Interviewer: The target is an HTH crp-type domain-containing protein from a Gemmatimonadota bacterium.

Target sequence: MSRRLRRVDEKVGSLVLLDVNGRVAQLLLDLADEAGSDKITRRLTHHTIAQMIGSSRETVSRTMRELVDRGYIEISRREILIRDRAALEASAGRS

Starting minibinder: HNDEAELEGYDSDDILFILDVEVRQRGGRLSLRDTRSYVRAARRAARREGGERAARRAIRRMKRIVERRMRRAAPRQYRRAMRVINRLERQ

Computed backbone of the complex, before any changes:
Amino acid sequence: MSRRLRRVDEKVGSLVLLDVNGRVAQLLLDLADEAGSDKITRRLTHHTIAQMIGSSRETVSRTMRELVDRGYIEISRREILIRDRAALEASAGRS
Amino acid sequence: HNDEAELEGYDSDDILFILDVEVRQRGGRLSLRDTRSYVRAARRAARREGGERAARRAIRRMKRIVERRMRRAAPRQYRRAMRVINRLERQ
Repeated sequence: MSRRLRRVDEKVGSLVLLDVNGRVAQLLLDLADEAGSDKITRRLTHHTIAQMIGSSRETVSRTMRELVDRGYIEISRREILIRDRAALEASAGRS
Repeated sequence: HNDEAELEGYDSDDILFILDVEVRQRGGRLSLRDTRSYVRAARRAARREGGERAARRAIRRMKRIVERRMRRAAPRQYRRAMRVINRLERQ
């Protein structure tokens, strides 16, 4: 393992959360764009999301709850609805 | 319309997460139809994951979510939902 990978791991707190936040946000935006809608009806387990973005299920669950709490998305058994696309794009690291 | 089928393919943790978020977003409201669907789906998923012991744990977690989200916001719906959960748990 490289020294760069170890340093990223050691500073894991806020940087990992920002990276995972951005990766989740990017995934949701990509799926919405593919569907042509801010309503994502594709069934997504947190395990599947974790696999797709290279994270843990626990981190994905925390991130999804944060996005809901901030009002960026809504979740039901039928869909994930993007409520504030601009905010979600900012979360995806469009900076 | 089989609302329970919409939860097929999720594990018990996902089902409980979706329940928690959905009830919160609806101001603490949950219909009896939806309550039945969540109970049945969560029990079925948990049984596949870890048998009857896991199923009992999933229902206990569901009761905590319902109490946390509904008790103050929608006390009549809370009491009805709890009665349904308890009835189905005995089955």

Designer: All structures and binding outcomes here are computed predictions, not experimental measurements.

Interviewer: The first trial changes the binder's glutamine 25 to asparagine. What happens?

Designer: Predicted binding is about the same, so the start remains the running best. Gln25, in helix 2, lies against target Glu74 and hydrogen-bonds to the Ile75 backbone. The shorter asparagine loses that bond, while binder Glu22 gains one to the target's Arg77 backbone, perhaps compensating.

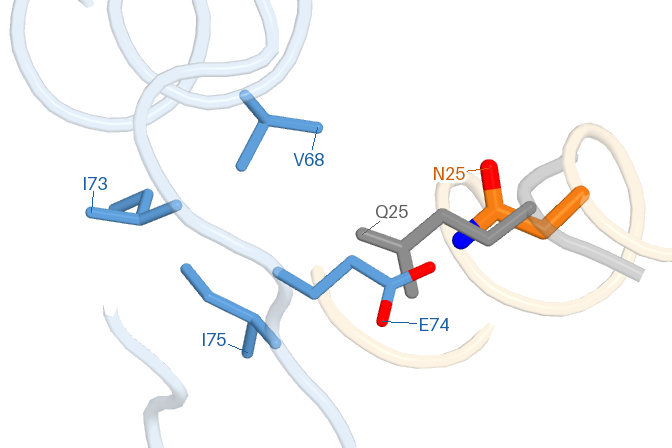
Glutamine 25 to asparagine near target Glu74 and Ile75, with the old side chain gray, the new one orange and target residues blue. These views use one predicted model apiece and draw its polar contacts as dashes; some don't hold up in repeat predictions, and the text doesn't count them.

Interviewer: What about glutamate 8 to glutamine with arginine 24 to histidine?

Designer: This is a better predicted binder and becomes the running best. Loop position 8 loses a backbone hydrogen bond to target Arg43, and position 24, in helix 2, loses its salt bridge to target Asp69. Those losses don't explain the gain.

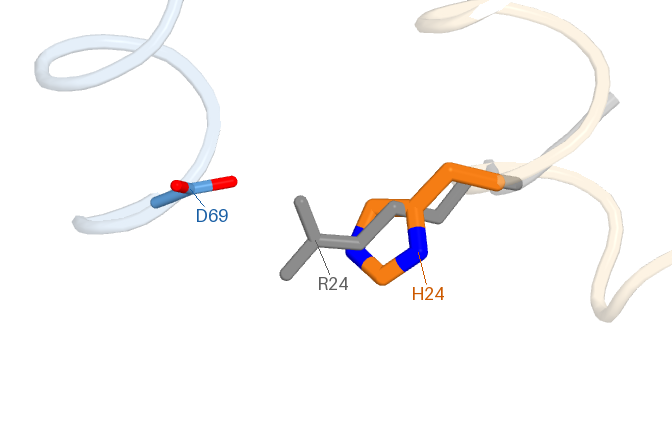
Arginine 24 to histidine beside target Asp69.

Interviewer: Next, aspartate 11 to leucine and glutamate 22 to proline?

Designer: They are expected to reduce affinity sharply, and no reliable binding arrangement emerges. Loop residue Asp11 pairs with target Arg57, and Glu22 with target Arg77. Both charges disappear, and proline may also distort helix 2.

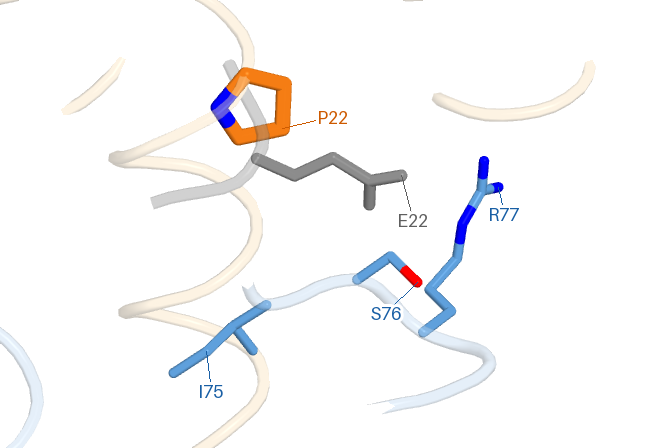
Glutamate 22 to proline, overlaid on the earlier pose, near target Ser76 and Arg77.

Interviewer: And glutamine 8 to tryptophan with aspartate 20 to glutamine?

Designer: The result is a much poorer predicted binder. Gln8 only grazes target Arg43, and tryptophan finds no lasting contact. Neutralizing Asp20, in helix 2, removes a salt bridge to target Arg65, a plausible cost, though either edit could be responsible.

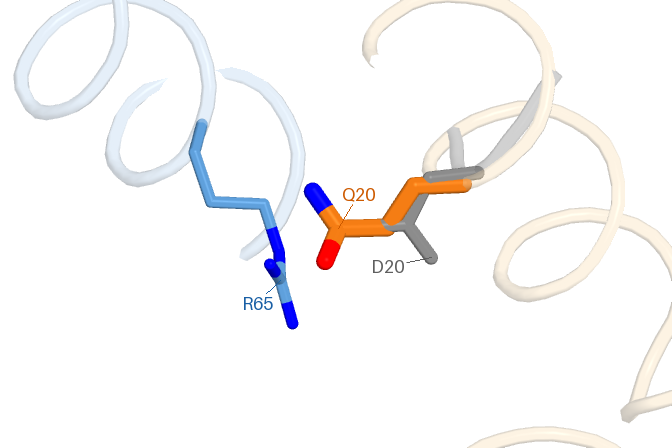
Aspartate 20 to glutamine beside target Arg65.

Interviewer: How do leucine 7 to proline and aspartate 14 to glutamate fare?

Designer: Predicted affinity falls steeply. Leu7, in helix 1, rests against target Arg77; proline loses that contact, and neighboring contacts with target Arg43 and Arg78 go too. In helix 2, the longer Glu14 keeps the hydrogen bond to the target's His46 backbone but loses the salt bridge to Arg57, so keeping the charge doesn't guarantee the pairing.

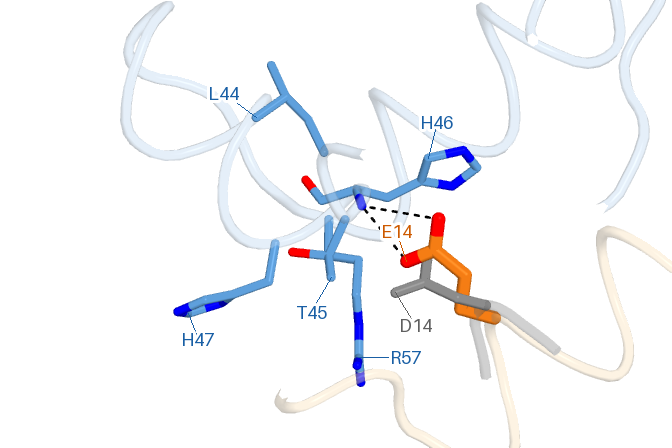
Aspartate 14 to glutamate near target Thr45, His46 and Arg57.

Interviewer: Aspartate 14 to alanine, with glutamate 22 to glycine?

Designer: That makes a far poorer predicted binder, with no dependable placement on the target. The acids that pair with target Arg57 and Arg77 are gone, and glycine may loosen helix 2.

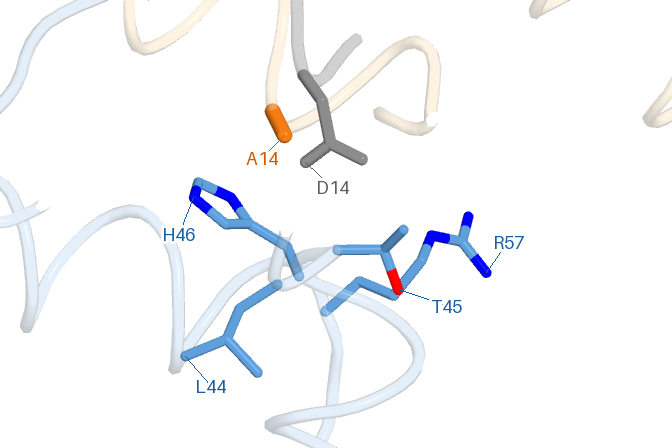
Aspartate 14 to alanine near target Thr45, His46 and Arg57.

Interviewer: What does glutamine 25 to valine do alone?

Designer: It is expected to reduce affinity greatly, leaving the complex uncertain. Valine cannot form glutamine's side-chain hydrogen bond to target Ile75, but asparagine loses that bond harmlessly. Valine's branching close to the backbone may suit this helical position badly.

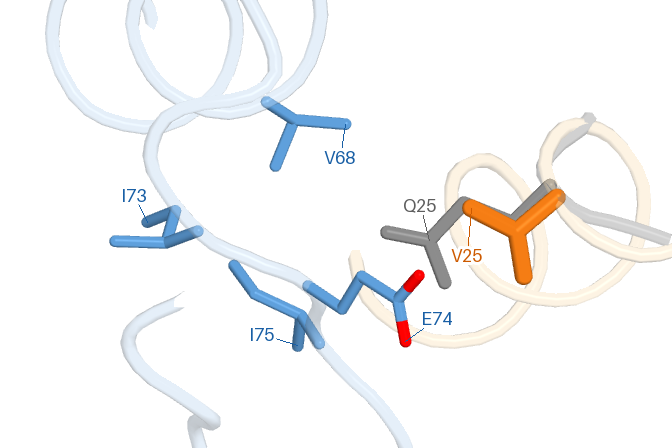
Glutamine 25 to valine, overlaid on the earlier pose, near target Val68, Glu74 and Ile75.

Interviewer: And aspartate 11 to glutamate?

Designer: Expected affinity is essentially unchanged, and the running best stands. Binder positions 11 and 14 both lose their salt bridges to target Arg57, but binder Asp13 forms one. This cluster of acids seems able to share the job.

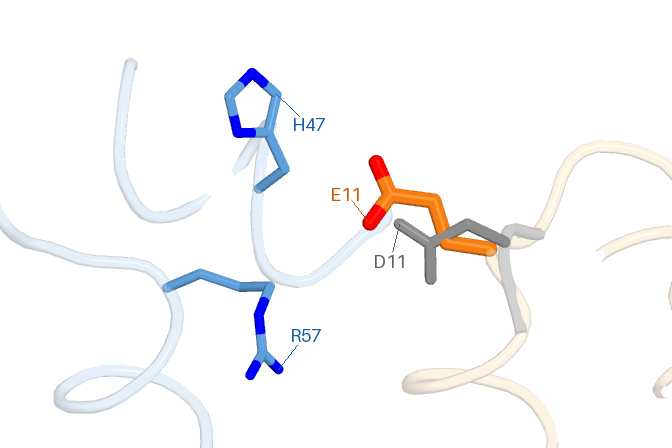
Aspartate 11 to glutamate near target His47 and Arg57.

Interviewer: Then tyrosine 10 to phenylalanine with glutamine 25 to glutamate?

Designer: Together they give a poorer predicted binder. Either ring at loop position 10 lies against target Arg43 and Thr45. Glu25, however, loses the bond to target Ile75 and brings negative charge beside Glu74. Repulsion is a likely explanation, though this pair cannot isolate it.

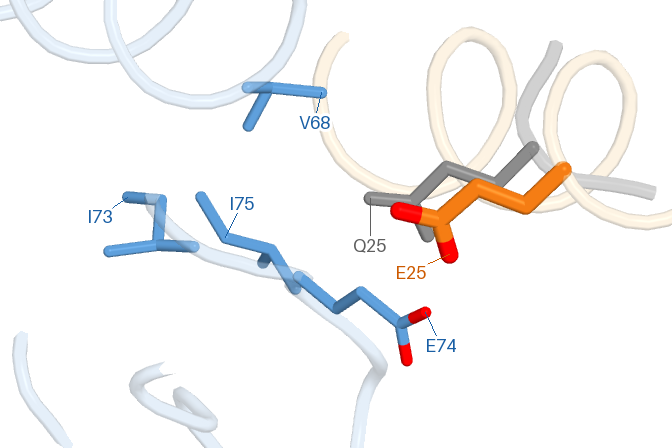
Glutamine 25 to glutamate near target Glu74 and Ile75.

Interviewer: What follows from phenylalanine 17 to leucine and arginine 26 to phenylalanine, both in helix 2?

Designer: A large drop in predicted affinity. Phe17 spans target His46, Ser61, Met64, Arg65 and Ile75. Leucine reaches Val68 but gives up His46 and Ser61, perhaps filling this broad patch less well. Phe26 removes a like charge near target Arg77 but makes no lasting contact.

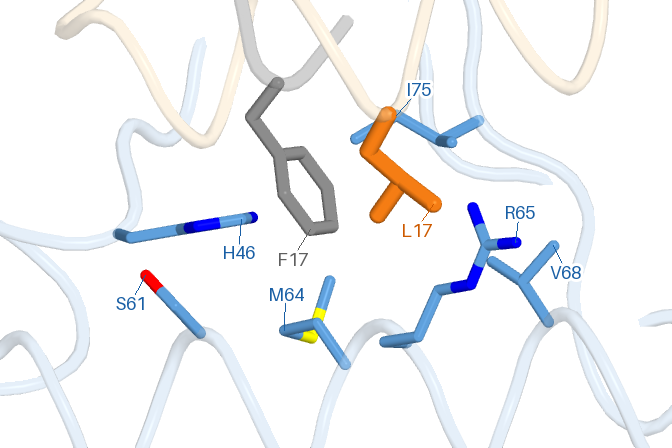
Phenylalanine 17 to leucine among target His46, Ser61, Met64, Arg65 and Ile75.

Interviewer: How about glutamate 6 to aspartate with histidine 24 to glutamine?

Designer: They are expected to enhance affinity, and both enter the running best. Asp6, in helix 1, retains glutamate's contacts, including the salt bridge to target Arg78. Gln24 hydrogen-bonds to target Asp69, which histidine only brushes, and binder Glu22 gains a bond to the Arg77 backbone. These bonds may help, but neither edit is tested alone.

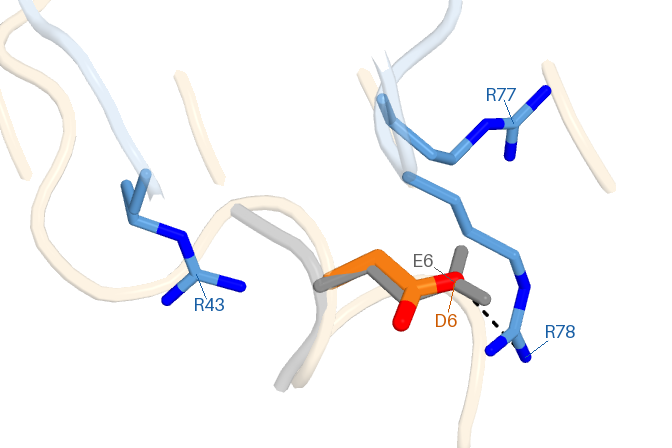
Glutamate 6 to aspartate near target Arg43, Arg77 and Arg78.

Interviewer: Valine 21 to alanine?

Designer: It is a better predicted binder and the new running best. Valine, in helix 2, presses against target Val68 and Ile75, whereas alanine only skims them. Less contact doesn't explain the gain, though alanine may favor the helix or ease crowding.

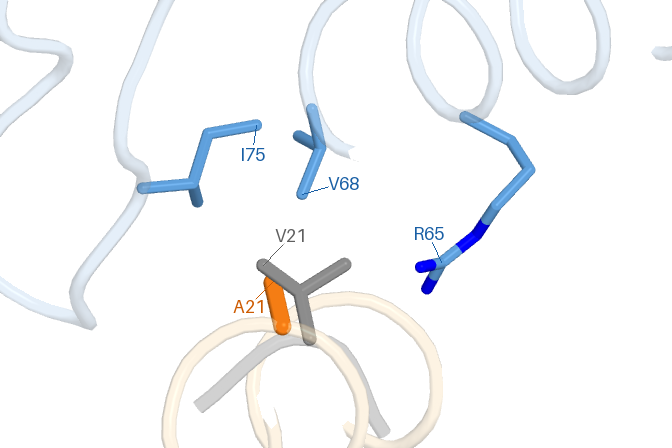
Valine 21 to alanine near target Arg65, Val68 and Ile75.

Interviewer: And valine 84 to leucine?

Designer: Predicted binding holds level, so the edit isn't kept. This position is in helix 5, where neither side chain makes sustained contact with the target.

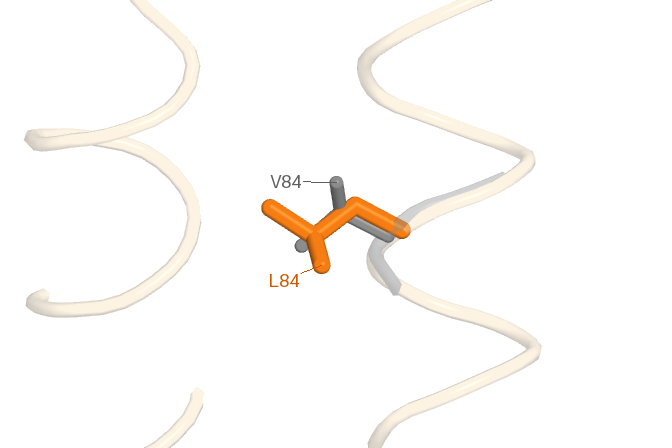
Valine 84 to leucine, with no target residue close enough to draw.

Interviewer: What about aspartate 6 to glutamine with glutamine 25 to methionine?

Designer: Expected affinity scarcely moves, and neither is kept. Gln6 loses the salt bridge to target Arg78 but retains the backbone bond to Arg43. Met25 stays against target Glu74 without bonding to Ile75, while binder Ala21 settles against Ile75. Neither lost interaction appears essential.

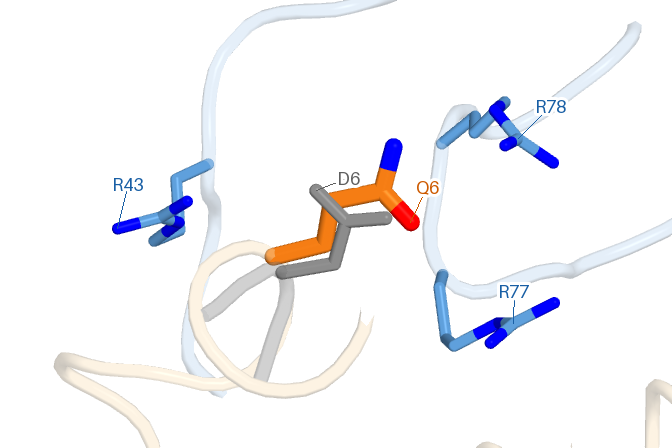
Aspartate 6 to glutamine near target Arg43, Arg77 and Arg78.

Interviewer: Aspartate 14 to tyrosine?

Designer: That is expected to reduce affinity. The ring lies along target Leu44, Thr45 and His46, but the bond to the His46 backbone vanishes, as do the Arg57 salt bridges from binder positions 11 and 14. Extra surface contact apparently cannot replace that polar network.

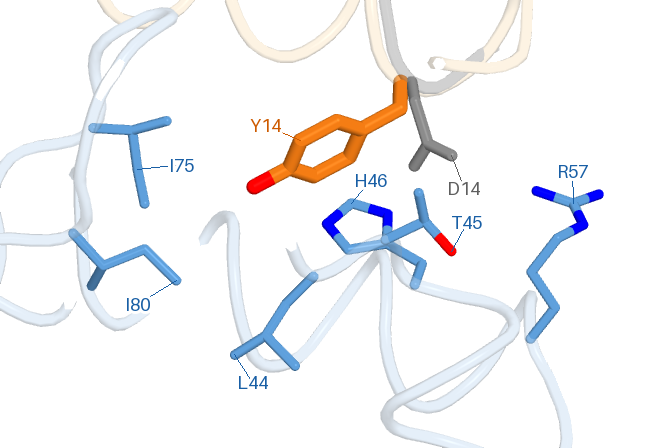
Aspartate 14 to tyrosine near target Leu44, Thr45, His46 and Arg57.

Interviewer: How does isoleucine 18 to tyrosine fare with glutamine 24 to valine?

Designer: It is a far poorer predicted binder. Ile18, in helix 2, sits against target Ser76 and Arg77; tyrosine adds Ile75 but may crowd that strand. Val24 loses the hydrogen bonds that glutamine now makes to target Arg65 and Asp69. Either could contribute.

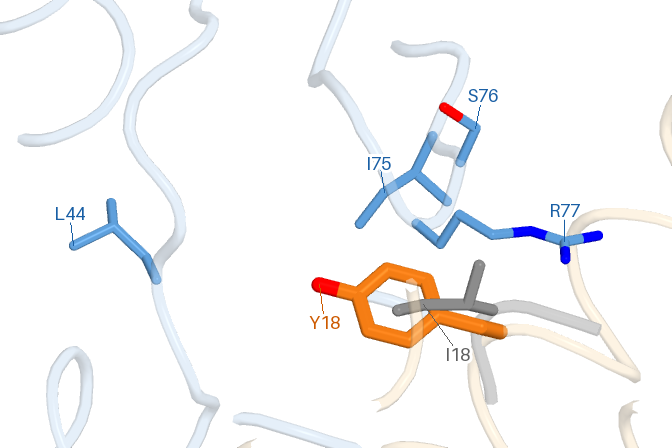
Isoleucine 18 to tyrosine near target Ile75, Ser76 and Arg77.

Interviewer: And leucine 7 to alanine with glutamine 24 to lysine?

Designer: The pair is expected to reduce affinity substantially. Ala7 no longer reaches target Arg77, and binder Glu22 loses its bond to that residue's backbone. Lys24 touches target Asp69 without forming a salt bridge or preserving glutamine's hydrogen bonds.

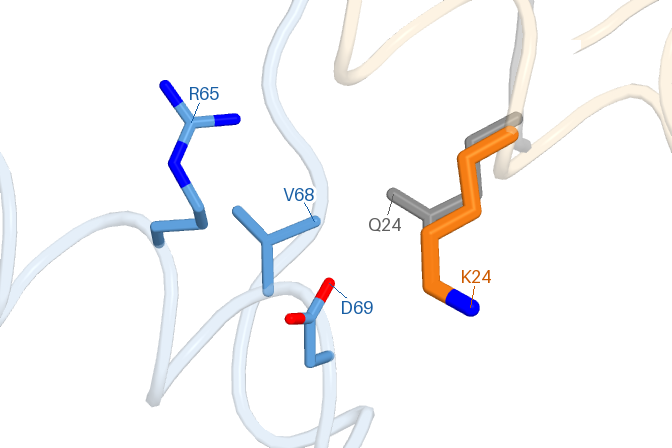
Glutamine 24 to lysine near target Arg65 and Asp69.

Interviewer: Aspartate 6 to tyrosine?

Designer: Predicted affinity is much the same, so the running best stays. Tyrosine lies against target Arg77 and Arg78, perhaps offsetting the lost Arg78 salt bridge and Arg43 backbone bond.

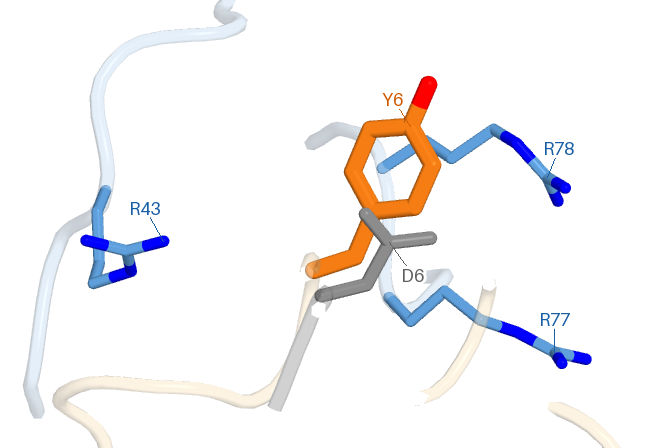
Aspartate 6 to tyrosine near target Arg43, Arg77 and Arg78.

Interviewer: Which design is best overall?

Designer: The one from trial 12, a far better predicted binder than the start, with a confidently modelled interface. It carries glutamate 6 to aspartate, glutamate 8 to glutamine, valine 21 to alanine and arginine 24 to glutamine.

Final sequence: HNDEADLQGYDSDDILFILDAEVQQRGGRLSLRDTRSYVRAARRAARREGGERAARRAIRRMKRIVERRMRRAAPRQYRRAMRVINRLERQ

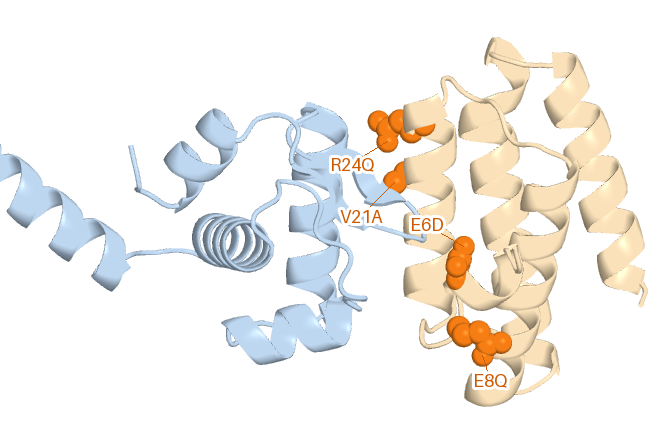
The final complex, with the target pale blue, the binder pale orange and side chains that differ from the start as orange spheres.

Interviewer: What does this target want from a binder?

Designer: The predictions favor acids facing its arginines: binder Asp14 and an acid at 11 for Arg57, Asp20 for Arg65, and Glu22 for Arg77. They favor binder Phe17 on the patch around target Met64, Leu7 and Ile18 against Arg77, a small alanine at 21, and glutamine at 24 bonding to Arg65 and Asp69. Much of this rests on paired edits, so individual contributions remain uncertain.

Binder position 6 tolerates variety, and 25 accepts glutamine, asparagine or methionine. The predictions argue against valine at 25 and tyrosine at 14 and, more tentatively, against an acid beside target Glu74 or proline and glycine in the contacting helices.